# Side-chain variants of an antibody Fv against 5-carboxymethyl-2-hydroxymuconate isomerase

The target is 5-carboxymethyl-2-hydroxymuconate isomerase from Pseudomonadota.

Target sequence: MPHLNLEYSDNLPALNVDVLLLRLNHALVGSGQFADEADIKSRAQAFQHYRVGIAPGERAFVHVRLAILGGRSVEVKQQLSNSLLEVLREATTEHTGVDLQLCVEVLDIEREPYAKLRLPG

Starting Fv, with each chain numbered sequentially: VH: QVQLVQSGAEVKKPGSSVKVSCKASGGSISDYMIHWVRQAPGQGLEWMGGIFLFLDKIDYNQRFKGRVTITADESTSTAYMELSSLRSEDTAVYYCARNKMKVSPQGAFKYWGQGTLVTVSS VL: DIVMTQTPLSLSVTPGQPASISCRSSQSVQKNPHSQFLHWYLQKPGQSPQLLIYFNKRRASGVPDRFSGSGSGTDFTLKISRVEAEDVGVYYCMQSIQLPFTFGQGTKLEIK

Computed backbone of the complex, before any changes:
């Protein structure tokens, strides 16, 4: 069951987080790896207090952590991370005067102890 | 690369309606917010509203009190603004404009149409 | 609605001299210390507006570095370090922190 965490420095005023989360979910749906689009749960946190390295100058980061049930190959995980990274790149293209790092990591959720219950409304 | 091309100038009578089109190139119209801005002769700029198909969202400036209707047709990459119950003070150049980036619907307007003059006279 | 007030409304400048345009908002246009939802446009005679500065400090592509923005919260300034003939037109500030988006009334820049 995919869980996506988006963390970013709050010096990116052009970044609308609600739009970005939806575009990231669209990329996950488009991967064909998740049977039910409603299983994709994404959330975000802006960081008011952050530091990128030690040098002066305006720096920023955008970090996505995707947790998925284990058992997928490295190749599938690389396809997922590359797709999400492209979304981040498109979302942050043309930022001038900012040294920006975009990162995506893919983590396994251990299958057997994972519990889920859906309560239809 | 990115171009917004608007429909031609129109002359309208008071009480009628006008519908201005804005055809977008250089990307999907649904990926960006399309804004409408007007400028009366010798006057400043006034934001009228906008449409963002990606979020299925339309926002209006309440100053127009429901006289403005904004729509879009993704199949033709065209946005529309219709202003009803026209008055002489609605004589203006009407612009469409688009934000710069997909995830910045409240960002600056990077791309502007050429403008459409609407003249309201008897 | 957030009212945007520009001063001066008209400005005559000798070529090569600096120019400064003020924009004051009736409410803060700051979302956080790094984010000012304040933008500057130039409308040259007979043309559509063009973006100069976005989010107060970022120059749009193709805009010369003689243009700069400064300020925060409710008080903002557009500076032109050396005015050139091509800078003639009307300058507008705009806030996008909240709906409806609103513009200043404009500052007409002319060459002496």

Every structure and effect described here is computed from a predicted model of the complex, and none is measured.

## Heavy CDR-H2 and light CDR-L1

Changing heavy Leu55 to Ile is predicted to boost binding. Leucine rests against target Val19, in a helix, whereas isoleucine only grazes target Leu22. Elsewhere, light Arg58 gains a hydrogen bond to the backbone of target Asn11. The local contacts do not explain the benefit, although branching closer to the backbone may alter how the loop sits. This mutant becomes the template, the best design so far, on which the next edit is made and judged.

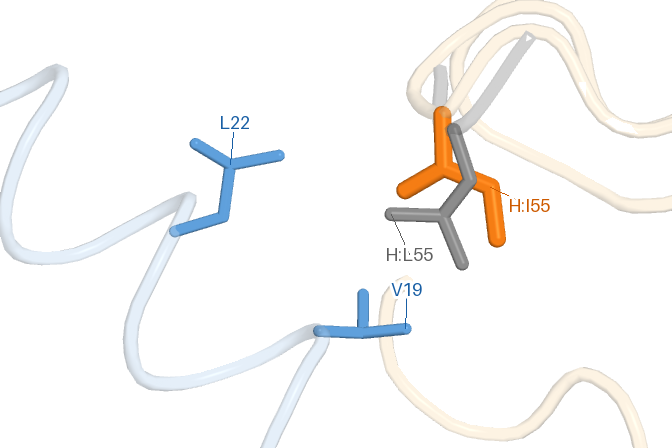
Heavy Leu55 to Ile, with the old side chain in gray, the new one in orange, and target Val19 and Leu22 in blue. Each close-up shows one of several predicted models, with close polar atoms joined by dashes; some don't hold up in repeat predictions, and the text doesn't count them.

Light Ser35 to Pro is predicted to be severely damaging. In the template, this serine forms a hydrogen bond to the backbone of target Asp10; the mutant cannot be placed reliably on the target. Proline has neither a hydroxyl nor a backbone NH and restricts the shape of a loop, so it may both remove the bond and distort CDR-L1. Serine is retained.

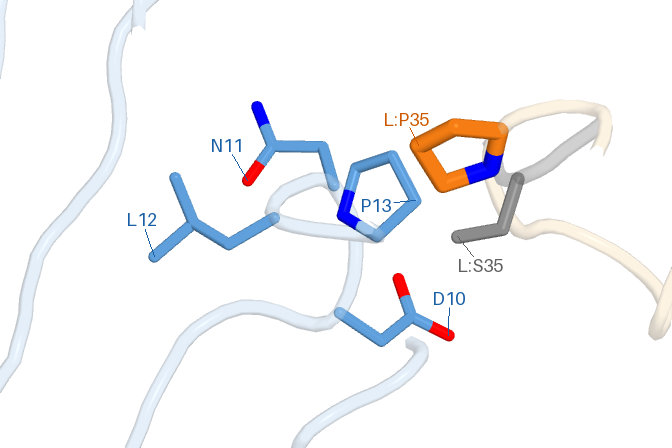
Light Ser35 to Pro, superimposed on the template's pose, beside target Asp10, Asn11, Leu12 and Pro13.

## Heavy CDR-H3 and neighboring CDR-H2

For heavy Met101 to Ser, the predicted effect is advantageous. Methionine lies against target Ala14, Thr92 and Glu94, and serine keeps only the Glu94 contact. However, heavy Ser104 gains a hydrogen bond to target Glu94, and the framework residue light Tyr54 bonds to target Thr96 and the Glu94 backbone. A close approach between the positive charges of heavy Lys102 and target Arg23 also disappears. The smaller side chain plausibly lets this polar target loop settle against the antibody. The edit joins heavy Ile55 in the template.

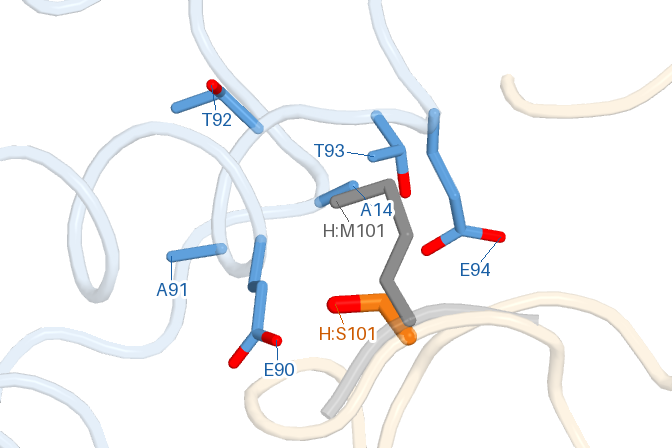
Heavy Met101 to Ser, with target Ala14 and the stretch from Glu90 to Glu94.

Heavy Phe52 to Tyr is predicted to be tolerated, with little change either way. Both rings lean on target Val19, and the added hydroxyl forms a hydrogen bond to target Arg23. The charge of heavy Lys102 again comes close to that arginine, which may offset the new bond. The template keeps phenylalanine.

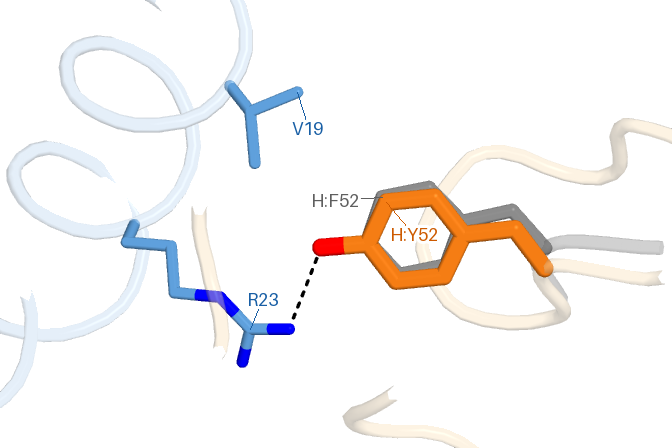
Heavy Phe52 to Tyr, next to target Val19 and Arg23.

Replacing serine in the edit heavy Ser104 to Thr diminishes predicted binding. Threonine preserves the contact with target Ala14 and the hydrogen bond to its backbone, but lacks serine's bond to target Glu94. Heavy Ser101 picks up a backbone hydrogen bond to that glutamate, while heavy Pro105 loses its contact with target Val19. The extra methyl group may shift a closely fitted part of CDR-H3. The edit is not carried forward.

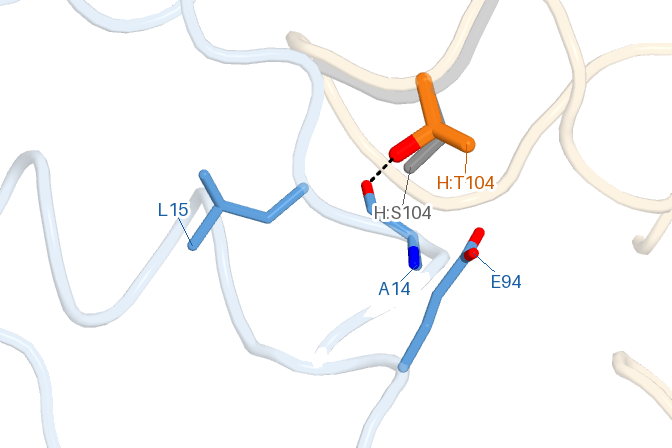
Heavy Ser104 to Thr, with target Ala14, Leu15 and Glu94.

Heavy Lys102 to Pro is predicted to be damaging. Either residue sits against target Arg23 and bonds to it through the backbone, but only lysine forms a salt bridge with target Glu90. Loss of this charge pair is the simplest explanation, though proline's rigidity could contribute. Lysine stays.

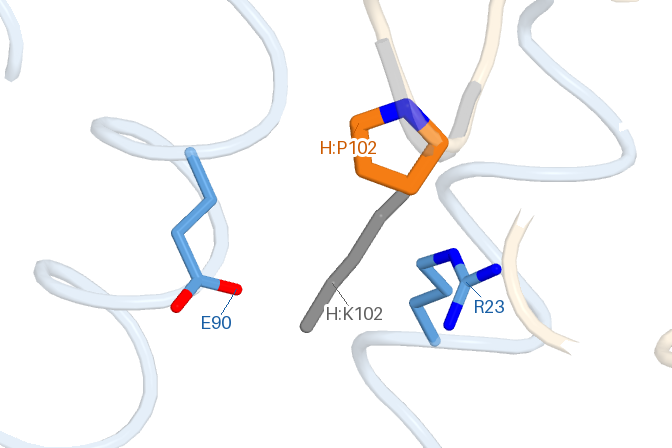
Heavy Lys102 to Pro, beside target Arg23 and Glu90.

With heavy Pro105 to Ala, predicted binding is essentially unchanged. Proline contacts target Asn16 and Val19, whereas alanine scarcely reaches Asn16, and heavy Ser104 lets go of target Ala14. In exchange, heavy Ser101 bonds to target Glu94, light Ser35 bonds to the backbone of target Asp10, and light Phe37 meets target Pro13. Gains and losses appear to balance, and the template retains proline.

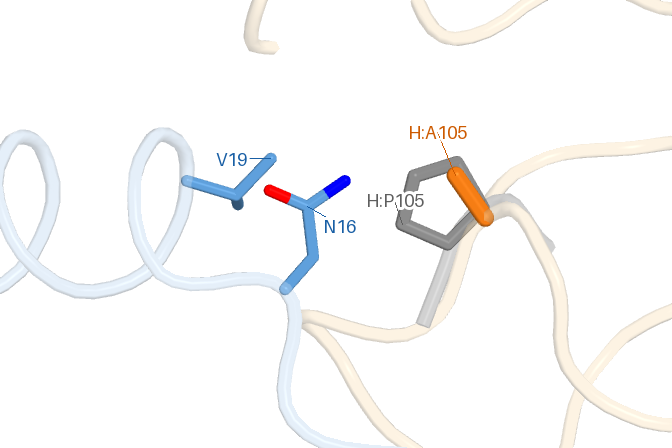
Heavy Pro105 to Ala, facing target Asn16 and Val19.

## Light CDR-L1 at the target's Asp10 loop

The light Asn32 to Val edit is predicted to diminish binding. The asparagine forms a hydrogen bond to the backbone of target Asp10, while valine makes only glancing contact with that residue. A nonpolar side chain cannot stand in for the amide as a hydrogen-bonding partner, which probably accounts for the result. The mutant is set aside.

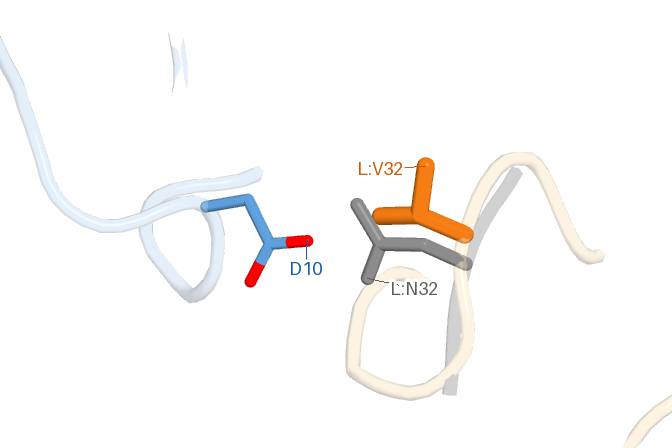
Light Asn32 to Val, near target Asp10.

## Heavy-chain loops against the target helices

A damaging effect is predicted for heavy Val103 to Tyr. Valine nestles among target Val19, Leu20, Arg23 and Ala91, with its backbone hydrogen-bonded to that of target Asn16. Tyrosine keeps this bond but leaves Val19, extending to target Val87 and Glu90 and bonding to the latter. Meanwhile, heavy Lys102 loses its backbone bond to target Arg23, light Tyr54 its bond to target Thr96, and light Arg58 its salt bridge with target Glu58. The charges of heavy Lys102 and target Arg23 also draw close. Although light Ser35 gains a bond to the target Asp10 backbone, accommodating the ring seems to unsettle the wider interface. Valine remains in the template.

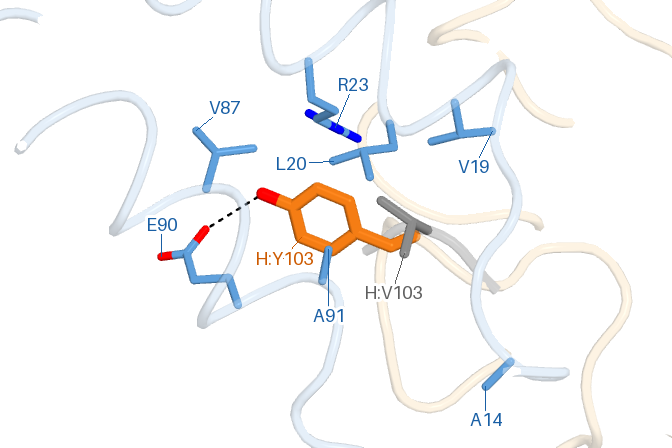
Heavy Val103 to Tyr, among target residues including Val19, Leu20, Arg23, Val87, Glu90 and Ala91.

Heavy Phe54 to Glu is predicted to diminish binding sharply. The phenyl ring covers target Val19, Leu22, Arg23 and His26 along one face of a helix. With glutamate, no dependable arrangement of the complex emerges, so its contacts cannot be assigned. Despite the positive charge of target Arg23, this patch appears to need a broad nonpolar partner. Phenylalanine is kept.

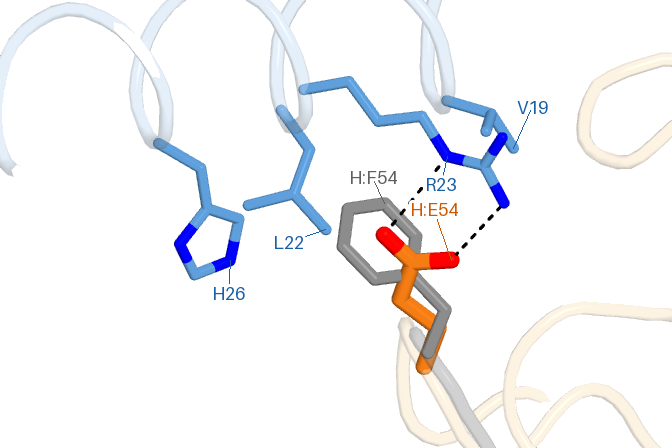
Heavy Phe54 to Glu, with target Val19, Leu22, Arg23 and His26.

Changing heavy Val103 to Leu is expected to be damaging. Leucine touches the same target residues as valine (Val19, Leu20, Arg23 and Ala91), but the backbone bond to target Asn16 is gone. Heavy Ser104 also loses its bonds to target Ala14 and Glu94, and heavy Pro105 parts from target Val19, while light Ser35 gains a bond to the target Asp10 backbone. The longer side chain may hold CDR-H3 away from the surface. The template is left as it is.

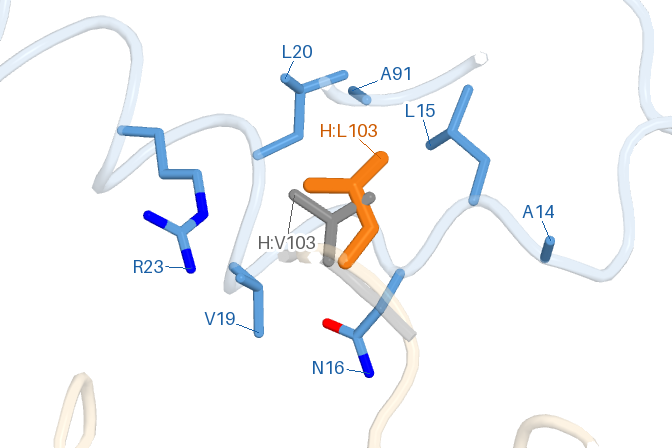
Heavy Val103 to Leu, with target residues including Asn16, Val19, Leu20, Arg23 and Ala91.

Heavy Pro105 to Ile is predicted to be advantageous. Isoleucine gives up proline's contact with target Asn16 but stays against target Val19. As in the alanine mutant, heavy Ser101 bonds to target Glu94, light Phe37 meets target Pro13, and heavy Ser104 releases target Ala14. The comparison suggests that removing proline permits this rearrangement, and that it pays off when the new side chain is large enough to reach Val19. Isoleucine enters the template.

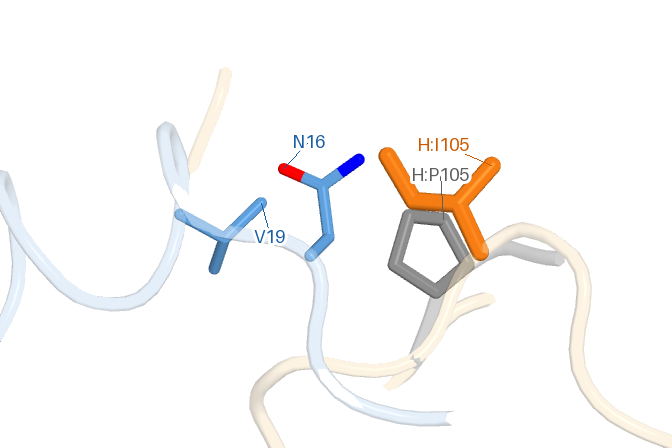
Heavy Pro105 to Ile, facing target Asn16 and Val19.

On this template, heavy Val103 to Met diminishes predicted binding. Methionine preserves the backbone bond to target Asn16 and the contacts with target Val19, Leu20 and Ala91, but trades target Leu15 for Arg23. Heavy Lys100 also loses contact with target Thr93. These modest changes explain the result only in part, although a long, flexible side chain may fit less snugly than a compact one. The edit is dropped.

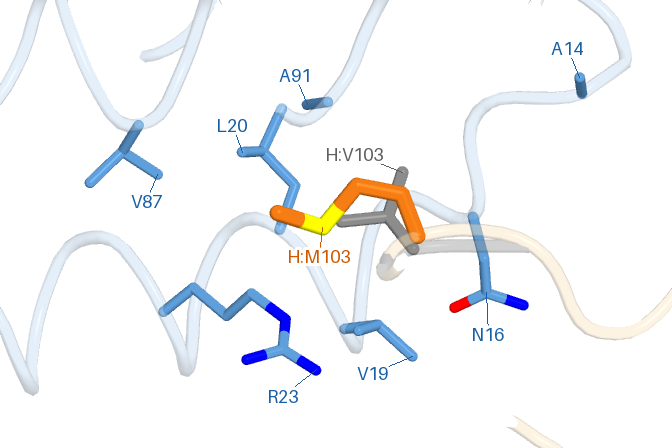
Heavy Val103 to Met, with target residues including Asn16, Val19, Leu20, Arg23 and Ala91.

Heavy Asp31 to Asn, in CDR-H1, is predicted to be neutral. The backbone bond to target Arg23 persists, and the salt bridge with that arginine becomes an ordinary hydrogen bond. Elsewhere, light Lys57 loses a salt bridge with target Glu58. A polar partner for Arg23 seems sufficient here, even without a charge. The template keeps aspartate.

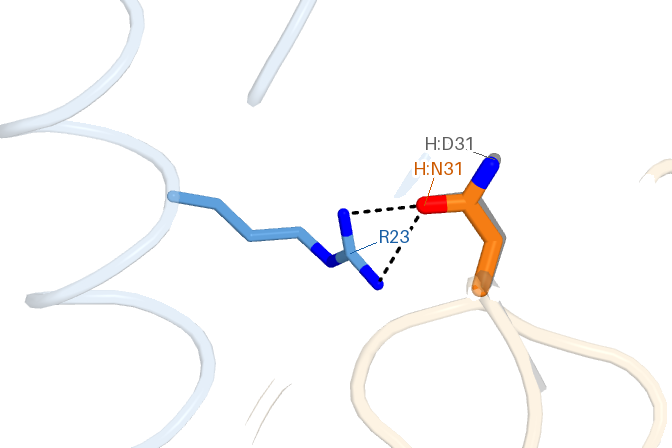
Heavy Asp31 to Asn, beside target Arg23.

## The whole interface

The best design of the series carries heavy Leu55 to Ile, Met101 to Ser and Pro105 to Ile, with the light chain unaltered. It is predicted to bind far better than the starting Fv, and its interface is modelled with confidence.

Final Fv: VH: QVQLVQSGAEVKKPGSSVKVSCKASGGSISDYMIHWVRQAPGQGLEWMGGIFLFIDKIDYNQRFKGRVTITADESTSTAYMELSSLRSEDTAVYYCARNKSKVSIQGAFKYWGQGTLVTVSS VL: DIVMTQTPLSLSVTPGQPASISCRSSQSVQKNPHSQFLHWYLQKPGQSPQLLIYFNKRRASGVPDRFSGSGSGTDFTLKISRVEAEDVGVYYCMQSIQLPFTFGQGTKLEIK

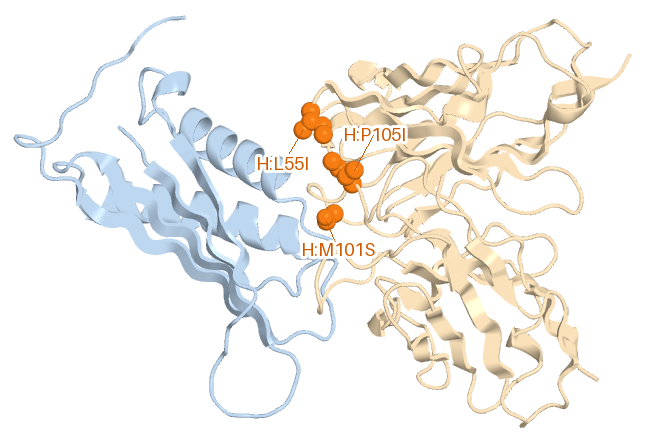
The final complex, with the target in pale blue, the Fv in pale orange, and side chains that differ from the start as orange spheres.

The predictions favor a nonpolar cluster around target Val19: phenylalanine at heavy 54, either phenylalanine or tyrosine at heavy 52, and isoleucine at heavy 55 and 105. At heavy 103 they favor a compact valine that lets the backbone pair with target Asn16.

Around this cluster, the favored side chains are mostly polar. Serines at heavy 101 and 104 engage target Glu94, lysine at heavy 102 pairs with target Glu90, and aspartate or asparagine at heavy 31 meets target Arg23. Light Asn32 and Ser35 are preferred to the replacements tried, although their bonds to target Asp10 are absent from the final model.

The predictions argue against glutamate at heavy 54, larger residues at heavy 103, threonine at heavy 104, valine at light 32, and proline at heavy 102 or light 35. Across these mutants, a side chain's effect on its neighbors' contacts often appears to matter as much as the contacts it makes itself.